# Shaping a minibinder against chorismate pyruvate-lyase

The target is a probable chorismate pyruvate-lyase from Pseudomonadota. The binding site, made mostly of helices and loops, combines a hydrophobic patch with several arginines.

The target sequence, possibly one domain of the protein: MKRSKWRTRFAGAYCDPILRSWLTEPDSLTARCQRASSAFRVRLLRYGKGQALADEAVEGKAGRHSAWVREVVLECDGVPVIFAHTTLSTARRGRMTRWMAGLGSRSLGSLLFAYPGFKRGGIEFLRLDRCHPLYRRAAALGAGRKSLWARRSLHRLGGQQVLVTEVFLPAITLLK

The starting design, a 63-residue minibinder that meets the site with two helices: SQEEKIERLERELFEAFDELIALYDAWKALGGNDPKAEKKYMKQVKKADKIFAKLEKEYDKME

All structures and binding effects described here are predicted by computer, and none has been measured in a laboratory. Each trial makes substitutions in the best binder so far, called the template, and is compared with it.

## 1. Ile21Val/Phe52Tyr

In the binder's first helix, Ile21 rests against target Ser110 and Leu111. In the second, Phe52 touches target Leu157. The variant is predicted to bind better and becomes the template. Both new residues keep those partners, while binder Asp60 gains a salt bridge to target Arg93. That bridge may help, since the contacts at the substituted positions offer no explanation.

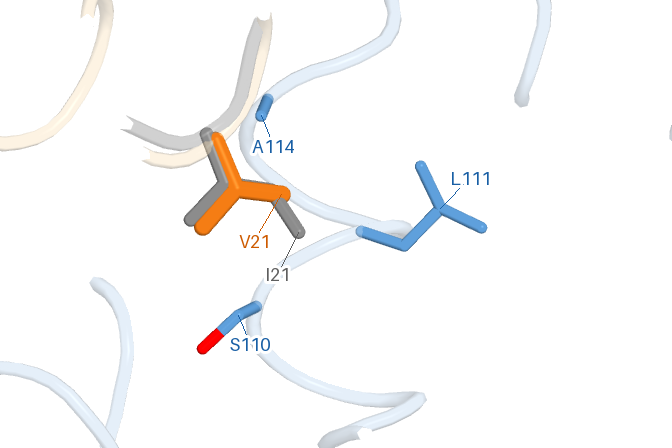
Ile21Val, with the old side chain gray, the new one orange, and target Ser110, Leu111 and Ala114 blue. The close-ups each come from a single predicted structure, whose polar contacts are dashed; the text follows the consensus of the predictions, so the two can differ.

## 2. Phe17Trp/Glu56His

Phe17, in the first helix, sits among target Trp99, Leu111 and Tyr115, and Glu56, in the second, pairs with target Arg95. Predicted binding is worse. Tryptophan keeps the same neighbors, but histidine only grazes Arg95, and binder Asp60 loses target Arg93. Giving up a negative charge beside these arginines is the likely cost.

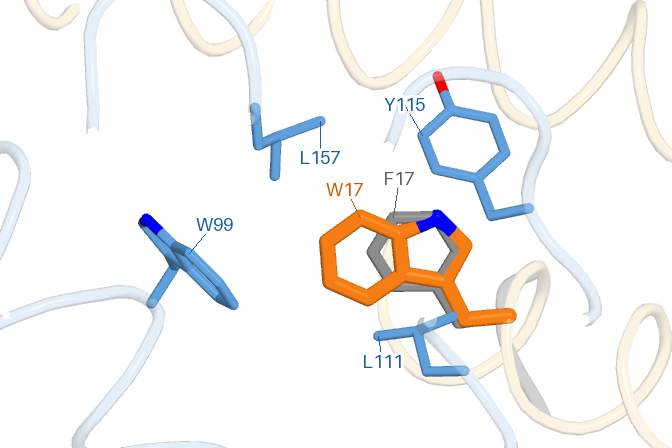
Phe17Trp beside target Trp99, Leu111, Tyr115 and Leu157.

## 3. Ile6Asp/Asp49Tyr

Ile6, early in the first helix, just brushes target Arg98. Asp49, in the second, lies against target Tyr115 and hydrogen-bonds to it. This pair is predicted to bind far worse, and the binder cannot be placed reliably. A bulky ring at 49 may disrupt the hydrogen bond, or aspartate at 6 may destabilize its helix.

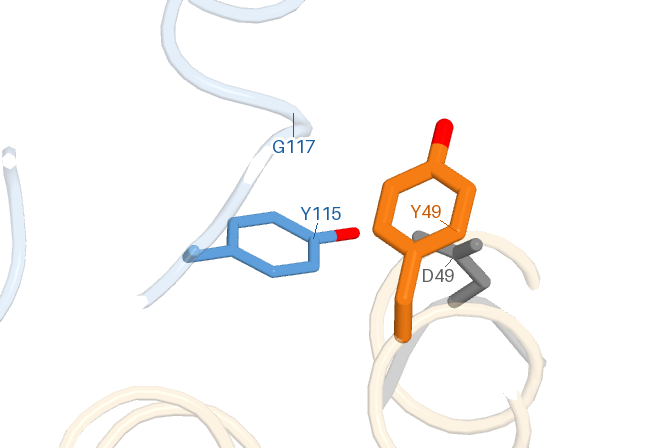
Asp49Tyr laid onto the template's pose, near target Tyr115 and Gly117.

## 4. Ala48Val/Tyr52Phe

Along the second helix, Ala48 touches target Tyr115 and Tyr52 touches target Leu157. The result is predicted to bind better, so the template takes Val48 and returns to Phe52. Valine stays on Tyr115, while phenylalanine reaches target Trp99 and Tyr115 as well as Leu157. Fuller hydrophobic packing here seems to outweigh some packing lost by binder Glu10, Phe17 and Val21.

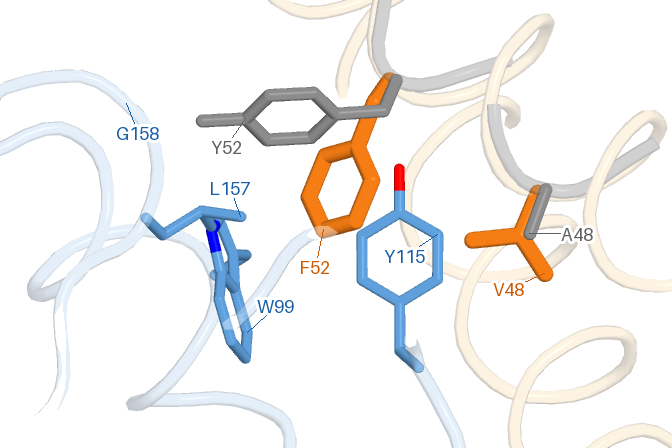
Ala48Val/Tyr52Phe with target Trp99, Tyr115 and Leu157.

## 5. Asp18Glu/Asp60Ala

Both aspartates form salt bridges, Asp18 in the first helix with target Arg106 and Asp60 in the second with target Arg95. Replacing them gives a design predicted to bind worse. Glu18 keeps its bridge but no longer nestles against Arg106, and Ala60 hardly reaches Arg95. Either loss could be responsible.

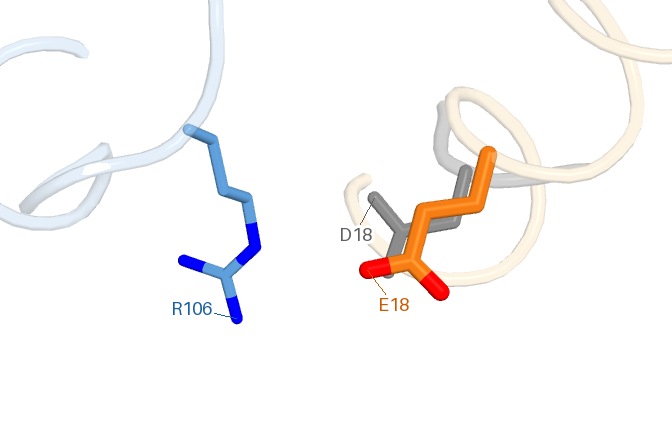
Asp18Glu next to target Arg106.

## 6. Asp18Gln/Tyr24Val

Asp18 pairs with target Arg106. Farther along the first helix, Tyr24 covers target Phe113 and Ala114 and hydrogen-bonds to target Asp27. Binding is predicted to be far worse, with no trustworthy arrangement of the complex. Neutral glutamine cannot form a salt bridge and valine lacks the ring's reach, so the helix may lose both holds.

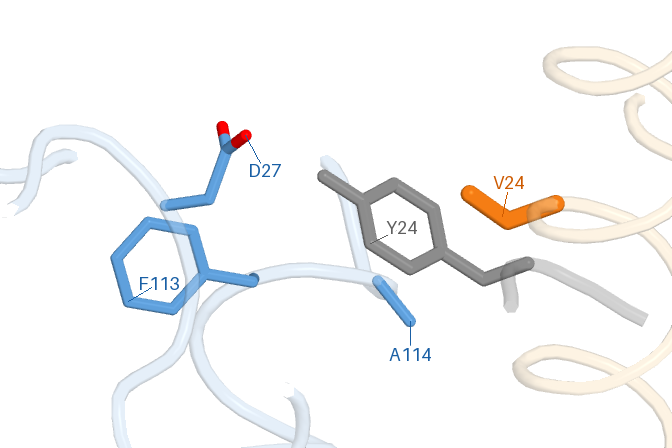
Tyr24Val with target Asp27, Phe113 and Ala114.

## 7. Phe14His/Met62Leu

Phe14, in the first helix, spans target Trp99, Gly102, Leu103 and Arg106, while Met62, ending the second, leans on target Arg98. The variant is predicted to bind worse. Histidine hydrogen-bonds to Trp99 but leaves Leu103, and Leu62 only skims target Arg93. The new bonds may not repay the lost packing and the cost of burying a polar ring.

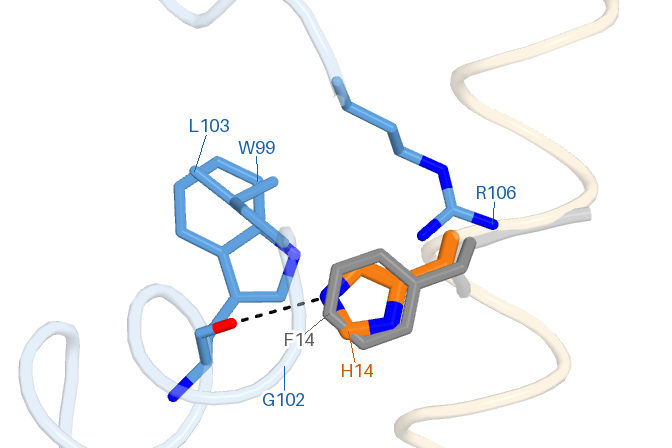
Phe14His among target Trp99, Gly102, Leu103 and Arg106.

## 8. Ile6Val/Phe14Leu/Glu63Asp

Ile6 lightly touches target Arg98, Phe14 covers target Trp99, Gly102, Leu103 and Arg106, and terminal Glu63 hovers near target Arg93 and Arg95. This design is predicted to bind better, and all three substitutions enter the template.

Asp63 forms salt bridges with both Arg93 and Arg95, Leu14 keeps Gly102 and Leu103, and Val6 remains peripheral. The shorter acid may place its charge more usefully, though its effect is not isolated.

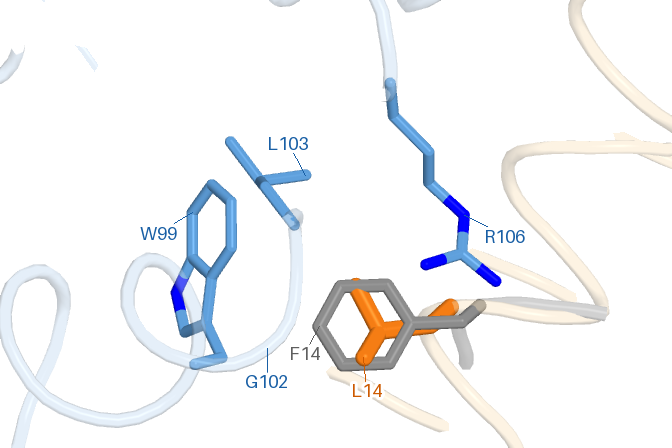
Phe14Leu with target Trp99, Gly102, Leu103 and Arg106.

## 9. Val21Ile/Met42Lys

Val21 touches target Ser110, while Met42, in the second helix, has no lasting target partner. Predicted binding is about the same, and the template stays. Isoleucine adds contact with target Leu111 and lysine remains off the interface, suggesting that the extra reach at 21 matters little.

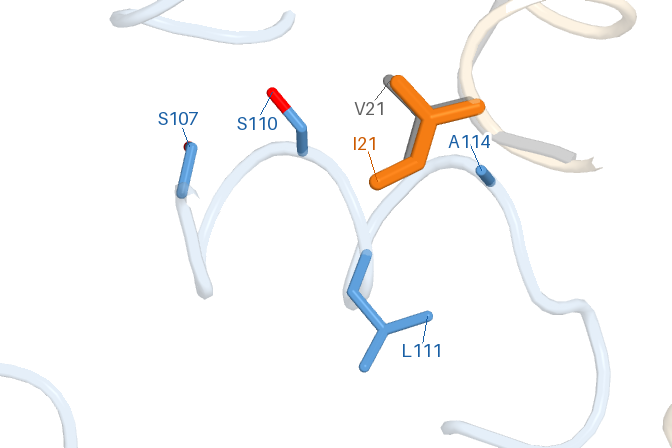
Val21Ile near target Ser107, Ser110, Leu111 and Ala114.

## 10. Val45Phe/Asp60Ile

In the second helix, Val45 rests on target Pro116 and Asp60 pairs with target Arg95. The prediction is for worse binding. Phe45 touches target Tyr115 as well as Pro116, but Ile60 lets go of the target. As in trial 5, the missing salt bridge is a plausible cause.

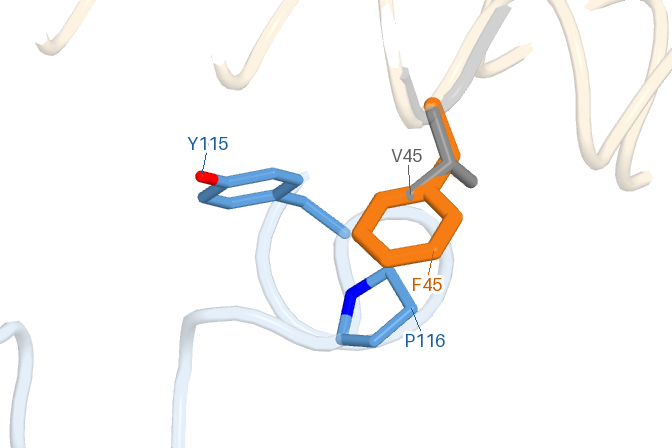
Val45Phe beside target Tyr115 and Pro116.

## 11. Val48Ala/Ala53Asp/Met62Leu

Val48 touches target Tyr115, Ala53 on the same helix has no regular partner, and Met62 makes a backbone hydrogen bond to target Arg93. Predicted binding is essentially unchanged, so none is kept. Ala48 still meets Tyr115, while Asp53 and Leu62 make no stable contact. Binder Phe52 loses target Trp99 and Tyr115, but the first helix picks up both, which may compensate.

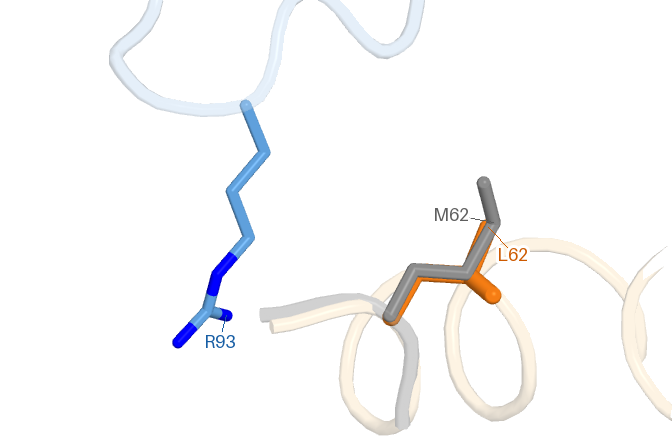
Met62Leu near target Arg93.

## 12. Val45Lys/Glu56Gly

Val45 sits on target Pro116, and Glu56 bridges to target Arg95. The variant is predicted to bind worse. Lysine lies along target Tyr115 and Pro116, while glycine offers Arg95 nothing. Glycine also tends to loosen helices, making position 56 the likelier source of the loss.

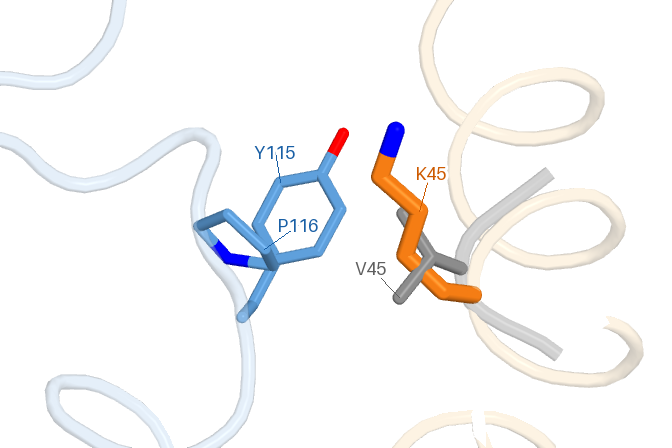
Val45Lys against target Tyr115 and Pro116.

## 13. Glu3Asp/Phe17Leu

Near the binder's N-terminus, Glu3 pairs with target Arg98, while Phe17 contacts target Trp99 and Leu111. The design is predicted to bind about as well as the template, which is retained. Asp3 loses the bridge, and Leu17 keeps only Leu111, which binder Val21 now also touches. The bridge appears dispensable, and leucine seems an adequate hydrophobic filler at 17.

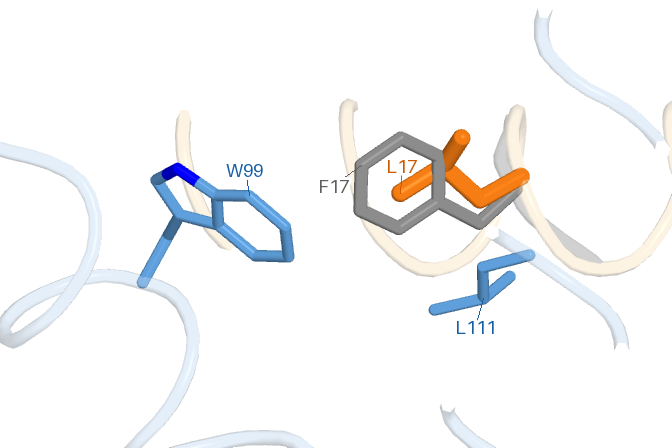
Phe17Leu with target Trp99 and Leu111.

## 14. Leu20Arg/Asp49Asn

Leu20, in the first helix, lies against target Ala114 and Tyr115, and Asp49 hydrogen-bonds to that same tyrosine. Predicted binding is far worse, and the binder shifts position. Arg20 scarcely meets Ala114, Asn49 has no stable partner, and contacts with target Arg98 thin out. Losing the grip on Tyr115 from both helices probably unseats the binder.

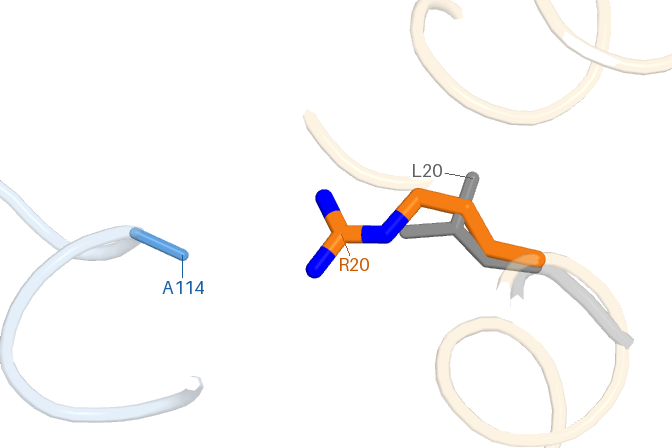
Leu20Arg near target Ala114, with the old binder laid onto the new pose.

## 15. Phe52Ala/Tyr59Trp

Phe52 contacts target Trp99, Tyr115 and Leu157, and Tyr59, later in the second helix, lies against target Arg95 and Arg98. Predicted binding hardly moves, and the template stands. Ala52 loses nearly all contact, and Trp59 keeps only Arg98. Binder Leu14 and Phe17 gain some packing, but Glu3 and Glu10 lose their bridges to Arg98. The contacts do not readily explain this tolerance.

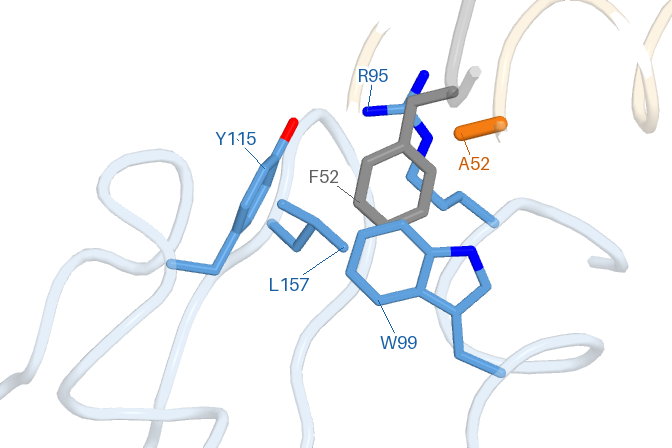
Phe52Ala with target Arg95, Trp99, Tyr115 and Leu157.

## 16. Phe17Tyr/Tyr24Phe/Glu56Phe

Phe17 touches target Trp99 and Leu111, Tyr24 covers target Phe113 and Ala114, and Glu56 pairs with target Arg95. The combination is predicted to bind far worse. Tyr17 leaves Trp99 and hydrogen-bonds to the backbone of target Ser107, Phe24 keeps its partners, and Phe56 trades the salt bridge for contact with target Met96 and Leu157. The lost charge and the relocated ring at 17 may both contribute.

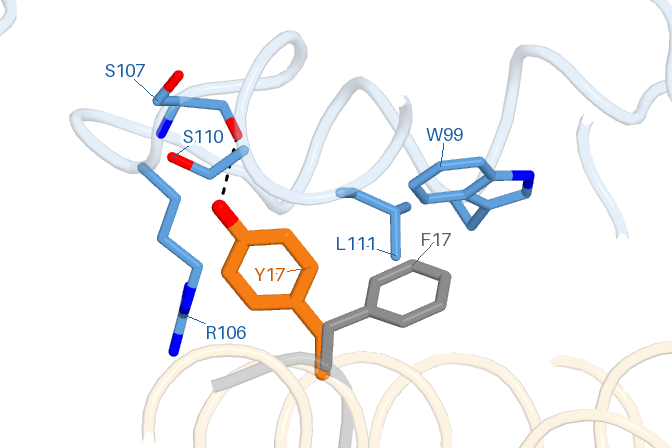
Phe17Tyr among target Trp99, Arg106, Ser107, Ser110 and Leu111.

## 17. Val6Ile/Val21Ile/Asp63Glu

These substitutions restore starting residues. In the template, Val6 brushes target Arg98, Val21 touches target Ser110, and Asp63 bridges target Arg93 and Arg95. With predicted binding about level, the template is kept. Ile6 stays marginal, Ile21 adds target Leu111, and Glu63 holds only Arg93. Either acid seems workable at 63, which cautions against crediting trial 8 to aspartate alone.

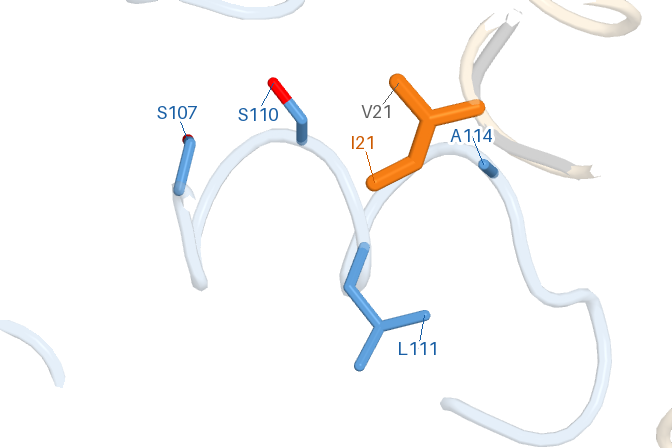
Val21Ile beside target Ser107, Ser110, Leu111 and Ala114.

## 18. Leu14Met/Phe52Trp

Leu14 rests on target Gly102 and Leu103, and Phe52 on target Trp99, Tyr115 and Leu157. This variant is predicted to bind worse. Methionine extends to target Trp99 and Arg106, while tryptophan loses Tyr115. Since that loss is tolerated in trials 11 and 15, the bulk of tryptophan or the flexibility of methionine may matter more.

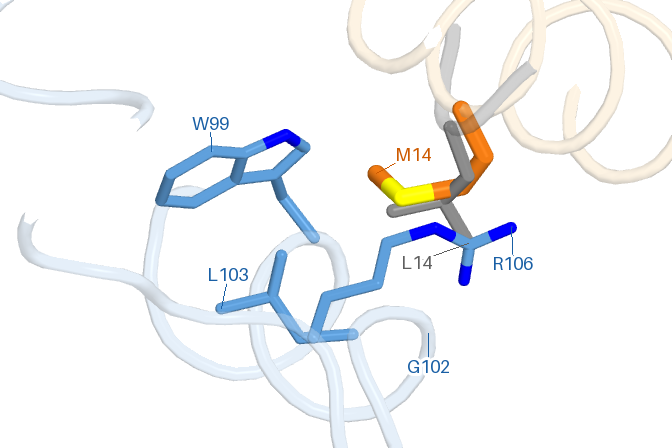
Leu14Met with target Trp99, Gly102, Leu103 and Arg106.

## 19. Leu14Tyr/Phe17Ala/Leu20Gln

These positions form a hydrophobic stripe on the first helix, with Leu14 on target Gly102 and Leu103, Phe17 on target Trp99 and Leu111, and Leu20 on target Ala114 and Tyr115. Far worse binding is predicted. Tyr14 spreads widely and Ala17 touches target Ser110 and Leu111, but Gln20 loses Tyr115, and binder Val48 and Asp49 no longer press against it. A thinner, more polar stripe probably loosens the fit around that tyrosine.

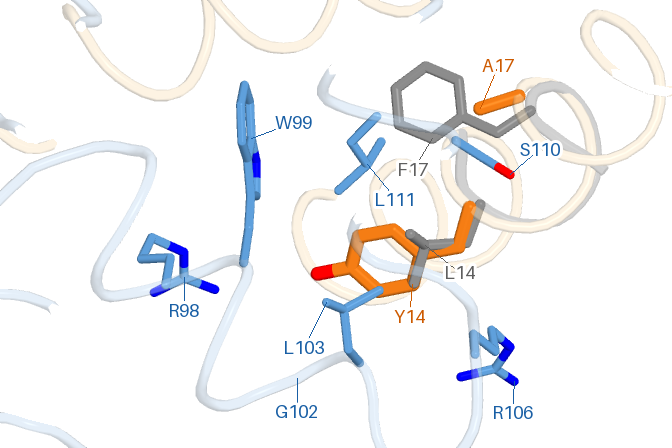
Leu14Tyr/Phe17Ala near target Trp99, Leu103, Arg106 and Leu111, with the old binder laid onto the new pose.

## The resulting design

The best design comes from trial 8 and carries Ile6Val/Phe14Leu/Ile21Val/Ala48Val/Glu63Asp. It is predicted to bind far better than the start, with a confidently modelled interface.

Its sequence: SQEEKVERLERELLEAFDELVALYDAWKALGGNDPKAEKKYMKQVKKVDKIFAKLEKEYDKMD

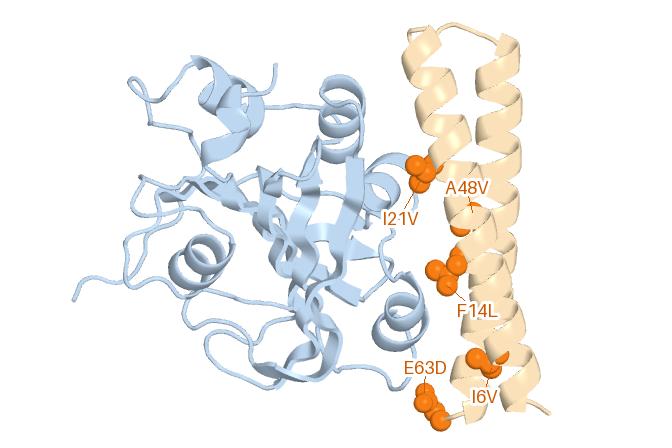
The final complex, with the target pale blue, the binder pale orange, and side chains that differ from the start as orange spheres.

## What this target wants from a binder

Because substitutions always come in groups here, preferences at single positions are inferences. The predictions most strongly favor enclosing target Ala114 and Tyr115, with hydrophobic Leu20, aromatic Tyr24 and hydrogen-bonding Asp49 on the binder. Every variant that alters one of these is predicted to bind far worse.

Over the patch formed by target Trp99, Leu103 and Leu111, they favor nonpolar binder side chains of moderate size: leucine at 14, phenylalanine or leucine at 17, and valine or isoleucine at 21. On the second helix, Val45, Val48 and Phe52 fit, although alanine at 48 or 52 is tolerated in the combinations tried.

The predictions also favor acids facing the arginines: binder Asp18 at target Arg106, Glu56 and Asp60 at target Arg95, and a terminal acid near target Arg93. They argue against removing those charges, putting polar residues in the hydrophobic stripe, or enlarging binder positions 17 and 52 to tryptophan.